Biochemist: The target is a DUF4926 domain-containing protein from Rhodospirillales: MQVVYVYQGGRDQALEGEVLELFPGARTLAATPGMQGMTEVTLEFPGGPVPDAVDRLRAMPRIVDAAPGSLGEGA

The starting antibody Fv, numbered sequentially along each chain, is: VH: QVKLVESGGGVVQPGRSLRLSCEASGFTFRYYFMHWVRQAPGKGLEWVAVINKDGTTTYYADSVKGRFTISRDNSKNTVFMQMDSLRAEDTAVYYCHRIDYLPRYRNDYWGQGTLVTVSS VL: DIQMTQSPSTLSASVGDRVTITCRASQFIDGYLAWYQQKPGKAPKLLIYKASNLKSGVPSRFSGSGSETHFTLTISSLQPDDVATYYCQEYDSQPLTFGQGTKVEIK

This is the structural model for those sequences.
């Protein structure tokens, strides 16, 4: 299962670490520049589905948005 | 169902102030950035402002910077725009706008708009 | 700031015609471009996001293409329901900017 989230600004590994602490077993697959000076992060859950992951990410003050991932946009 | 309802528009003289409100329902309001977009009569759309989830970060179009202030009250599910030093060119329908920032599930929600007329 | 220039400003075509609207950005945008449809007295409606992705529920006769600074919206076969004003919008950087609009009419 993959989830994508975005946050404002250039890459912030401390924030990404906070995300990983909230989701045991998750890992960051990619972090790339996005629109409007944001960083877009792909998060993977190798252990299978995590209910409410998107909503829990959206609840974090610094996370602008989150959505279920697929094989990537355009794939 | 996501719903956005703007209010507070009216007729005012140049140099006066007006405060717009947009009440939101059908989603967890505090999780989303909120925008204002305006449209002058017979003209195109102009993006005006954005506010982040907790109201600590805002961004404005140059045409309104220093005169307009976007704010929010998450306990009331409401975004506001304080419009000071109004000019004739601020005459427009003002839309409250929620847009999702990720392409896979891009959703786009608009209110019905509220008309602001600035004239002598 | 990025300026978005649409052409034409007004377009008249017959039902069934192929219609093309263009949008040019004053600087490179990384494909973060949207197309909106607006009918009189209504709020805008999103048709296309990220230049070429059709929003769910939008008729398949609508398509978007382009990259960098040149983008197009195409209606493959114009229908009466497509009479509206169309706007492009860049959302690559703040401030977000719209094109000036293209009014589409039936002859």
């Amino acid at each position: 299962m993959q989830v994508v989230y975005v946050y404002q600004g250039g890459r912030d590994q401390a924030l990404e670490g906070e995300v990983l602490e909230l989701f045991p077993g998750a890992r960051t697959l990619a972090a790339t520049p996005g629109m409007q000076g944001m960083t877009e992060v792909t998060l993977e859950f190798p252990g299978g589905p995590v209910p409410d992951a998107v909503d829990r990410l959206r609840a974090m003050p610094r996370i602008v948005d989150a959505a279920p991932g697929s094989l990537g946009e355009g794939a | 169902q996501v719903k956005l309802v703007e209010s507070g528009g009216g007729v005012v003289q140049p140099g006066r102030s007006l405060r717009l409100s947009c009440e939101a329902s059908g989603f967890t309001f505090r999780y989303y950035f909120m925008h204002w977009v305006r449209q002058a009569p017979g003209k195109g759309l102009e993006w005006v402002a954005v506010i982040n989830k907790d109201g600590t970060t805002t961004y404005y179009a140059d045409s309104v910077k220093g005169r307009f202030t976007i704010s929010r009250d998450n306990s009331k599910n409401t975004v506001f725009m304080q419009m000071d030093s109004l000019r004739a060119e601020d005459t427009a329908v003002y839309y409250c706008h929620r847009i999702d920032y990720l392409p896979r599930y891009r959703n786009d929600y608009w209110g019905q708009g509220t008309l602001v007329t600035v004239s002598s | 700031d990025i300026q978005m220039t649409q052409s034409p400003s007004t377009l008249s075509a017959s039902v069934g015609d192929r219609v093309t609207i263009t949008c040019r950005a004053s600087q490179f945008i990384d494909g973060y471009l949207a197309w909106y449809q607006q009918k009189p007295g209504k709020a805008p409606k999103l048709l296309i996001y990220k230049a070429s992705n059709l929003k769910s529920g939008v008729p398949s006769r609508f398509s978007g293409s382009g990259s960098e600074t040149h983008f197009t919206l195409t209606i493959s076969s114009l229908q009466p329901d497509d009479v509206a004003t169309y706007y492009c919008q860049e959302y690559d950087s703040q401030p977000l900017t719209f094109g000036q609009g293209t009014k589409v009419e039936i002859k």

Structural biologist: Every structure and binding effect here is a computational prediction, not a measurement.

Biochemist: What would you anticipate from a first trial of heavy-chain Tyr101Arg with light-chain Tyr91Trp?

Structural biologist: A large predicted decline. Heavy-chain Tyr101, in CDR-H3, lies against target Met35, Gln36, Met38 and Val64, while light-chain Tyr91, in CDR-L3, touches Met35. With both replaced, no reliable complex emerges. Added charge or bulk may disrupt this largely greasy patch.

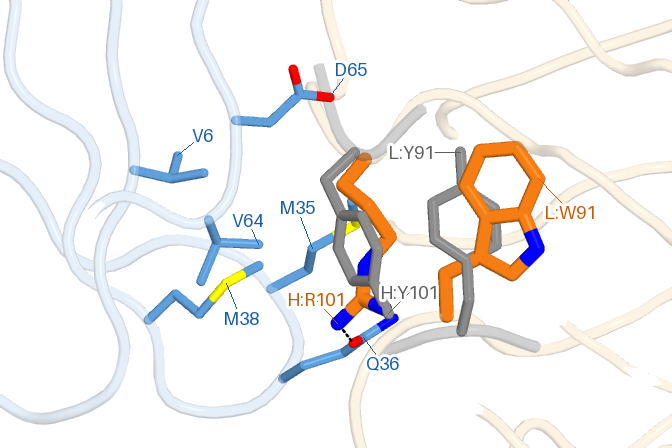
Heavy-chain Tyr101Arg and light-chain Tyr91Trp near target Met35 and Gln36, with old side chains gray, new ones orange and target residues blue. Throughout, dashed lines are the polar contacts of just the one model drawn; the text goes by what most predictions agree on, which may be fewer bonds.

Biochemist: How would heavy-chain Tyr105Ser change predicted engagement?

Structural biologist: Predicted engagement stays about level. This CDR-H3 tyrosine rests on target Pro68, whereas serine only grazes Arg58, Asp65 and Ala67. The ring seems dispensable, but the starting design remains the incumbent.

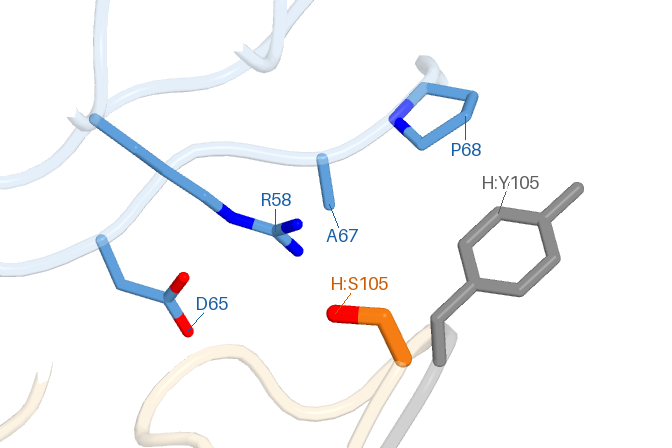
Heavy-chain Tyr105Ser with target Arg58, Asp65, Ala67 and Pro68.

Biochemist: Should I prioritize light-chain Asp92Lys?

Structural biologist: Yes, predicted binding rises, and this becomes the incumbent. Either CDR-L3 residue makes a backbone-to-backbone hydrogen bond with target Gln36, and light-chain Tyr32 now bonds to the backbone of target Met35. Lysine forms no salt bridge, though reversing the charge may suit this acidic target.

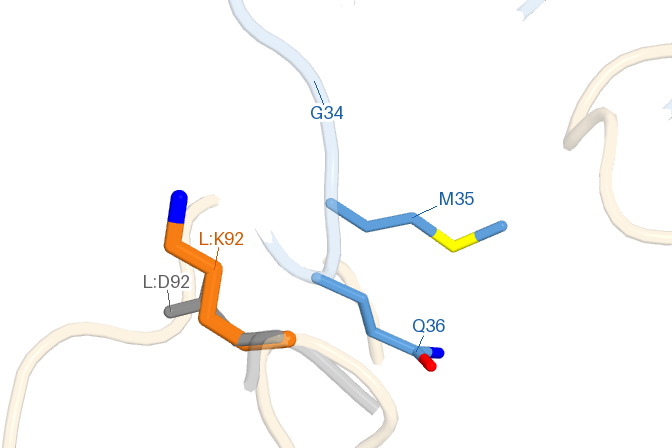
Light-chain Asp92Lys with target Gly34, Met35 and Gln36.

Biochemist: Are heavy-chain Tyr101Phe and Arg104Tyr, with light-chain Gln94Asn, predicted to make a better binder?

Structural biologist: The prediction is much the same, so the incumbent stays. Phenylalanine retains contact with target Met35 and Val64 and the backbone bond to Asp65, suggesting the hydroxyl is optional. Heavy-chain position 104 loses only a faint touch on target Glu73. The shorter asparagine in CDR-L3 gives up a hydrogen bond to target Gln36, and light-chain Tyr32 loses its new bond.

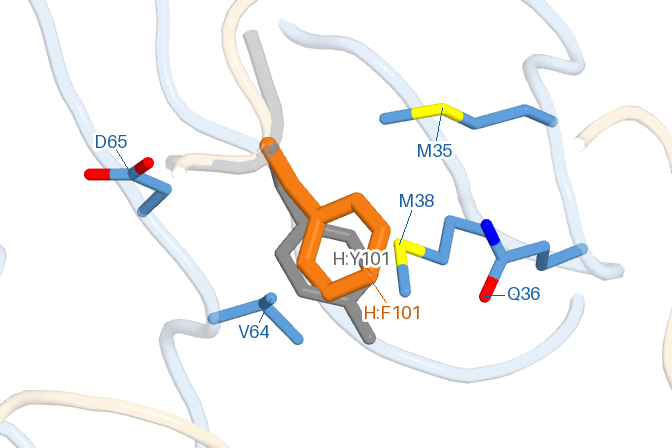
Heavy-chain Tyr101Phe with target Met35, Gln36, Met38, Val64 and Asp65.

Biochemist: On this incumbent, would heavy-chain Tyr105Ser raise or lower predicted binding?

Structural biologist: Most likely neither, and it is not adopted. Tyrosine now merely brushes target Ala67, and serine makes no lasting contact, so there seems little to lose.

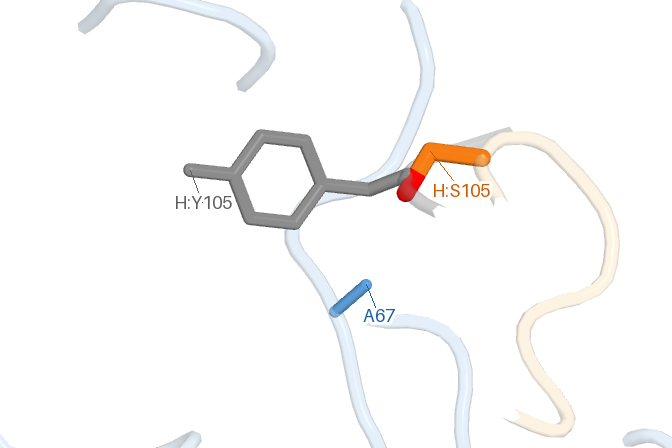
Heavy-chain Tyr105Ser beside target Ala67.

Biochemist: What do you anticipate from heavy-chain Ile99Arg, Pro103Ser and Tyr105Ser together?

Structural biologist: A predicted improvement, and all three CDR-H3 replacements enter the incumbent. Proline hardly reaches target Glu40, but heavy-chain Ser103 hydrogen-bonds to it through both side chain and backbone. Proline lacks both a hydroxyl and an amide hydrogen, so this is a plausible source of the gain. Neither heavy-chain Arg99 nor Ser105 holds the target, but the trial cannot apportion credit.

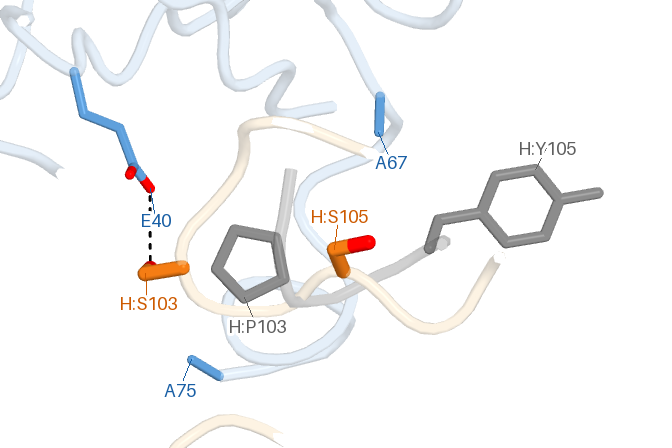
Heavy-chain Tyr105Ser and Pro103Ser with target Glu40, Ala67 and Ala75.

Biochemist: How would heavy-chain Ser103Arg affect modelled engagement?

Structural biologist: It weakens sharply in the prediction. Serine's bonds to target Glu40 give way to no dependable pose at all. Arginine complements glutamate in charge, but is probably too long for this spot.

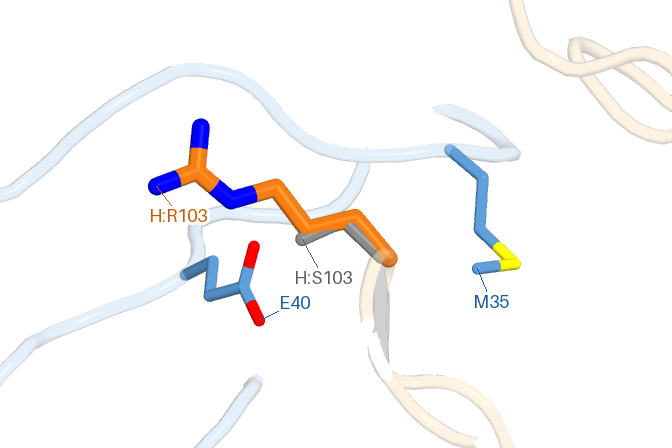
Heavy-chain Ser103Arg with target Met35 and Glu40.

Biochemist: Is heavy-chain Tyr31Gly with Lys53Asp and Asp100Glu worth prioritizing?

Structural biologist: No, predicted binding falls steeply, leaving no trustworthy complex. In CDR-H1, Tyr31 covers the target's helical Arg58 and Ala59. In CDR-H2, Lys53 donates hydrogen bonds to the backbone of target Arg58, Met60 and Ile63. Glycine cannot supply that surface, nor aspartate those bonds, and glutamate keeps a negative charge at a position near target Asp65. Any of these could contribute.

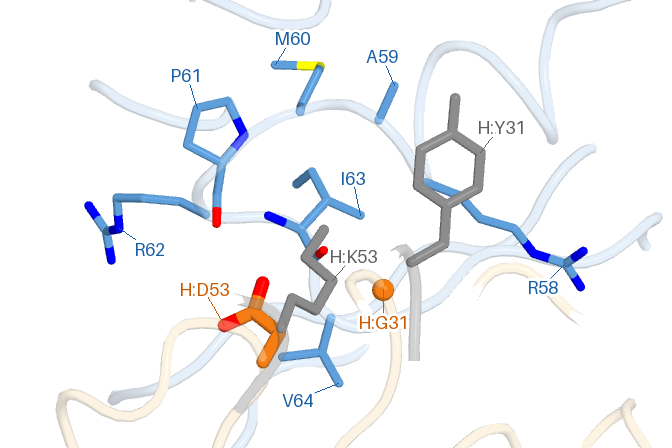
Heavy-chain Lys53Asp and Tyr31Gly beside the target stretch from Arg58 to Val64.

Biochemist: Are heavy-chain Tyr32Leu, Tyr101Phe and Ser103Thr expected to improve the binder?

Structural biologist: No, it is predicted to be worse. Leucine in CDR-H1 still touches target Arg58 but loses tyrosine's hydrogen bond. Phenylalanine trades target Met35 for Gln36, while threonine preserves the bonds to Glu40. Heavy-chain Arg98 also ends up near the like-charged target Arg58. The changes around that arginine are plausible causes, but no replacement is isolated.

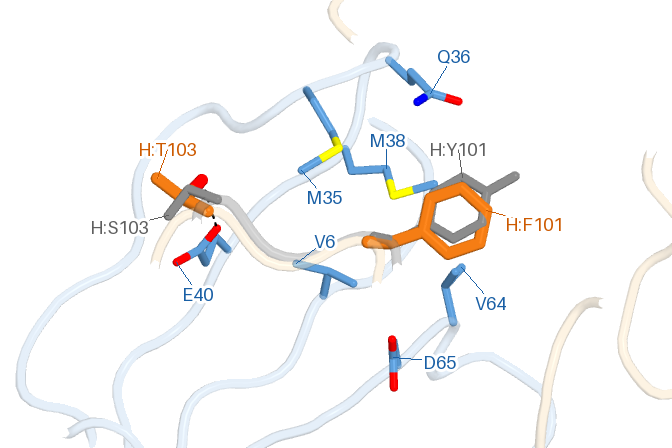
Heavy-chain Tyr101Phe and Ser103Thr with target residues including Met35, Gln36 and Glu40.

Biochemist: Relative to the incumbent, would light-chain Tyr91Asn raise or lower predicted binding?

Structural biologist: Lower it greatly, by prediction. Asparagine still touches target Met35 and bonds to Gln36 through the backbone. However, heavy-chain Tyr101 loses target Met35, and light-chain Gln94 loses target Gln36. I infer that the ring helps organize its neighbors.

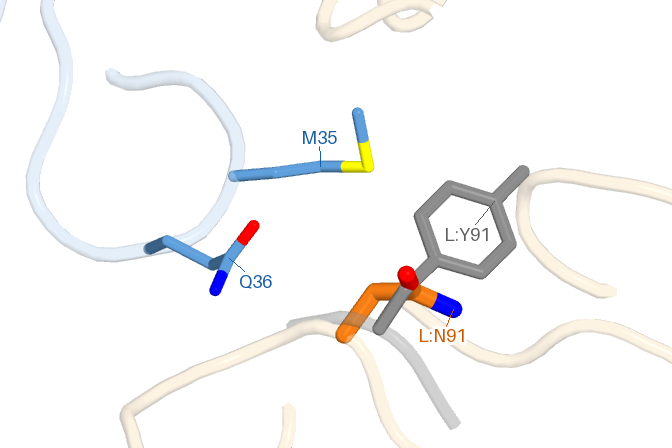
Light-chain Tyr91Asn with target Met35 and Gln36.

Biochemist: What would you expect from heavy-chain Leu102Phe, Ser103Trp and Arg104Ser?

Structural biologist: A large predicted decline. Phenylalanine keeps leucine's contacts with target Val4 to Val6 and Asp65 to Ala67. Tryptophan abandons target Glu40 for Glu73, and serine loses arginine's contact with target Leu71. The pose shifts, and heavy-chain Tyr32 releases target Arg58. The extra bulk in CDR-H3 may be displacing the antibody.

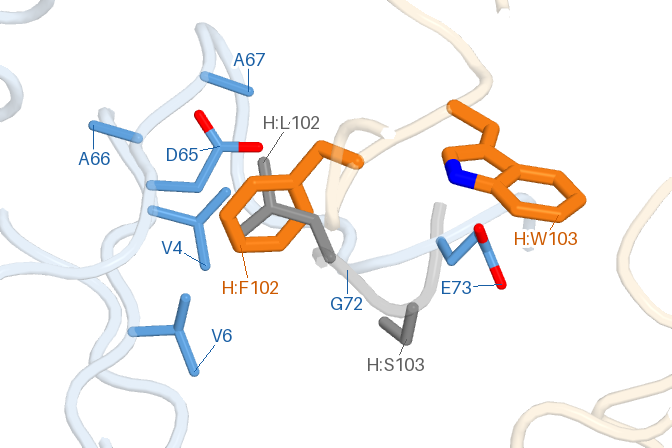
Heavy-chain Leu102Phe and Ser103Trp with target residues including Val4, Val6, Ala67 and Glu73.

Biochemist: How would heavy-chain Tyr31Arg and Ser103Arg, with light-chain Tyr91Thr, change computed engagement?

Structural biologist: Predicted engagement is far weaker, with no credible pose. The original residues contact target Arg58 and Ala59, Glu40, and Met35, respectively. Heavy-chain Ser103Arg is already this disruptive alone, so we learn little about the other two.

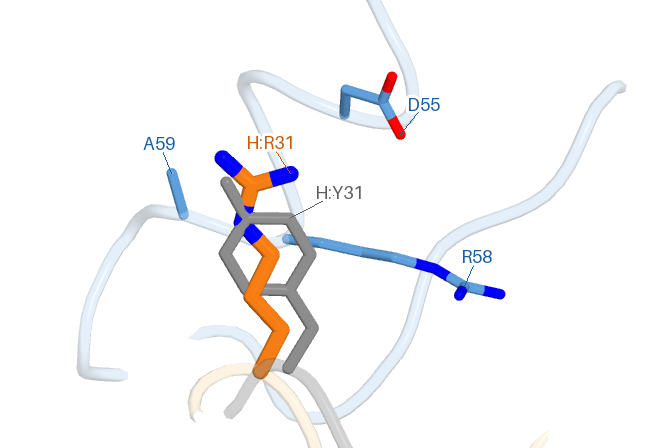
Heavy-chain Tyr31Arg with target Asp55, Arg58 and Ala59.

Biochemist: Should I prioritize heavy-chain Tyr101Leu?

Structural biologist: No, predicted binding drops heavily. Leucine keeps target Met35, Met38 and the backbone bond to Asp65, but misses Val64. Heavy-chain Ser103 also loses its backbone bond to target Glu40. Greasiness alone seems insufficient, and the ring's reach and flat shape probably matter.

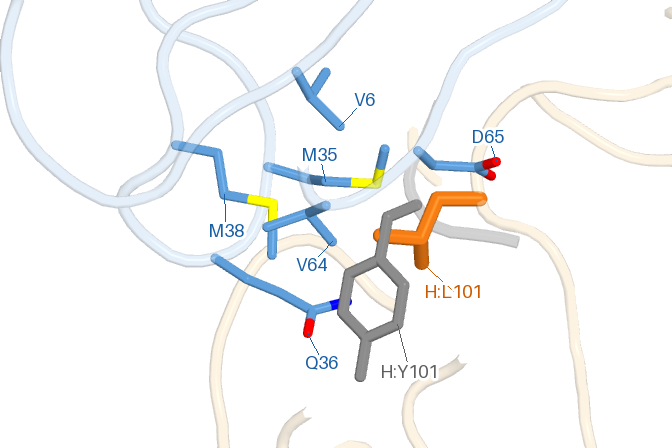
Heavy-chain Tyr101Leu with target residues including Met35, Met38, Val64 and Asp65.

Biochemist: Is heavy-chain Asp100Ser with Arg106Tyr predicted to make a better binder?

Structural biologist: Yes, it is, and both CDR-H3 replacements join the incumbent. Aspartate sits close to the target's negative Asp65, whereas neutral serine lightly touches Asp65 and Met35. Heavy-chain Leu102 also gains contact with target Glu40. Neither residue at heavy-chain position 106 steadily contacts the target, so relief of repulsion is the likeliest explanation, though it is not tested alone.

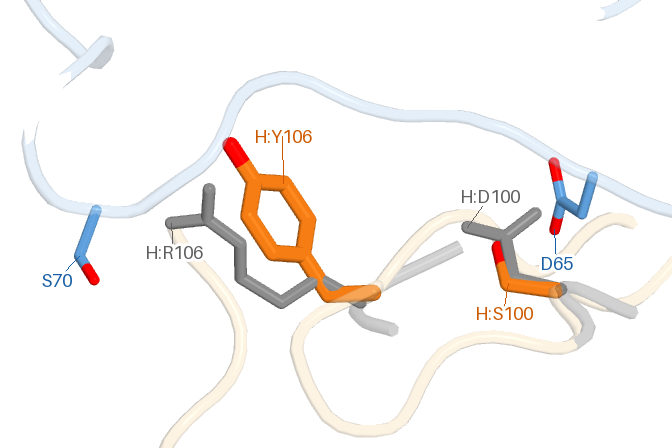
Heavy-chain Asp100Ser and Arg106Tyr with target Asp65 and Ser70.

Biochemist: Would heavy-chain Tyr101Pro with light-chain Tyr32His raise or lower predicted binding?

Structural biologist: They are expected to lower it sharply, as no convincing complex forms. Proline removes both the ring and the amide hydrogen at a position whose backbone bonds to target Asp65. In CDR-L1, Tyr32 lies against target Gly34 and Met35 and bonds to the latter's backbone, which the smaller histidine may not reproduce. Their effects cannot be separated.

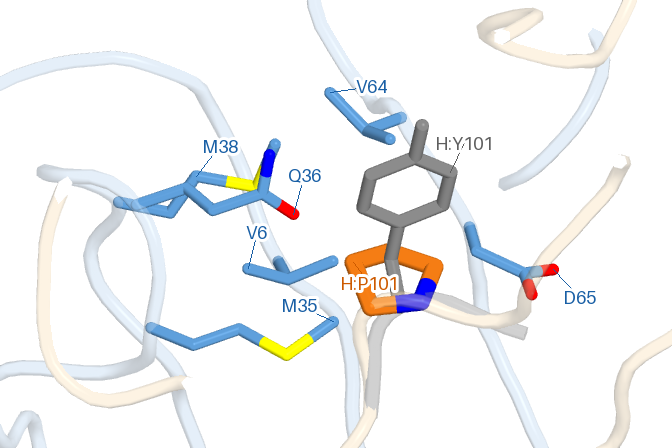
Heavy-chain Tyr101Pro with target residues including Met35, Val64 and Asp65.

Biochemist: Which design comes out best overall?

Structural biologist: The one carrying light-chain Asp92Lys and heavy-chain Ile99Arg, Asp100Ser, Pro103Ser, Tyr105Ser and Arg106Tyr. Its interface is confidently modelled, and it is predicted to bind far better than the start.

Its sequence is: VH: QVKLVESGGGVVQPGRSLRLSCEASGFTFRYYFMHWVRQAPGKGLEWVAVINKDGTTTYYADSVKGRFTISRDNSKNTVFMQMDSLRAEDTAVYYCHRRSYLSRSYNDYWGQGTLVTVSS VL: DIQMTQSPSTLSASVGDRVTITCRASQFIDGYLAWYQQKPGKAPKLLIYKASNLKSGVPSRFSGSGSETHFTLTISSLQPDDVATYYCQEYKSQPLTFGQGTKVEIK

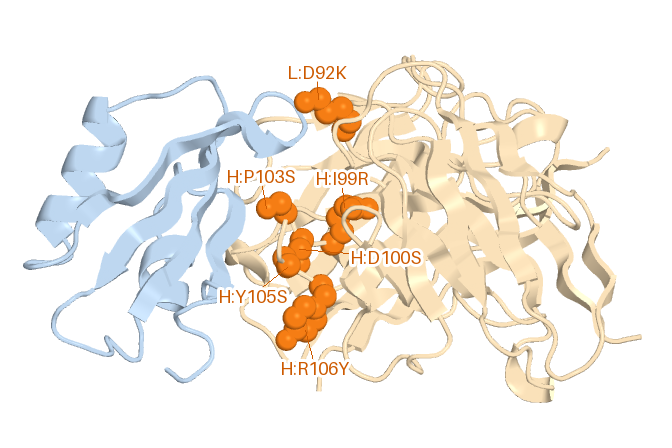
The final complex, with the target pale blue, the binder pale orange and side chains differing from the start as orange spheres.

Biochemist: So what does this target want from a binder?

Structural biologist: The predictions favor aromatic rings at heavy-chain 101 and light-chain 91 around target Met35, with light-chain Tyr32 alongside and Gln94 meeting target Gln36. They favor a small hydrogen-bonding residue at heavy-chain 103 for target Glu40, a neutral one at heavy-chain 100 near target Asp65, and lysine over aspartate at light-chain 92.

The best model also keeps heavy-chain Leu102 across the target's strands, Phe33 on target Val64, Tyr31 and Tyr32 on target Arg58, and Lys53 bonded to the nearby backbone, though none of these is tested alone. Heavy-chain 105 appears tolerant. The predictions argue against losing the central rings, putting bulk at heavy-chain 103, or leaving a negative charge beside target Asp65.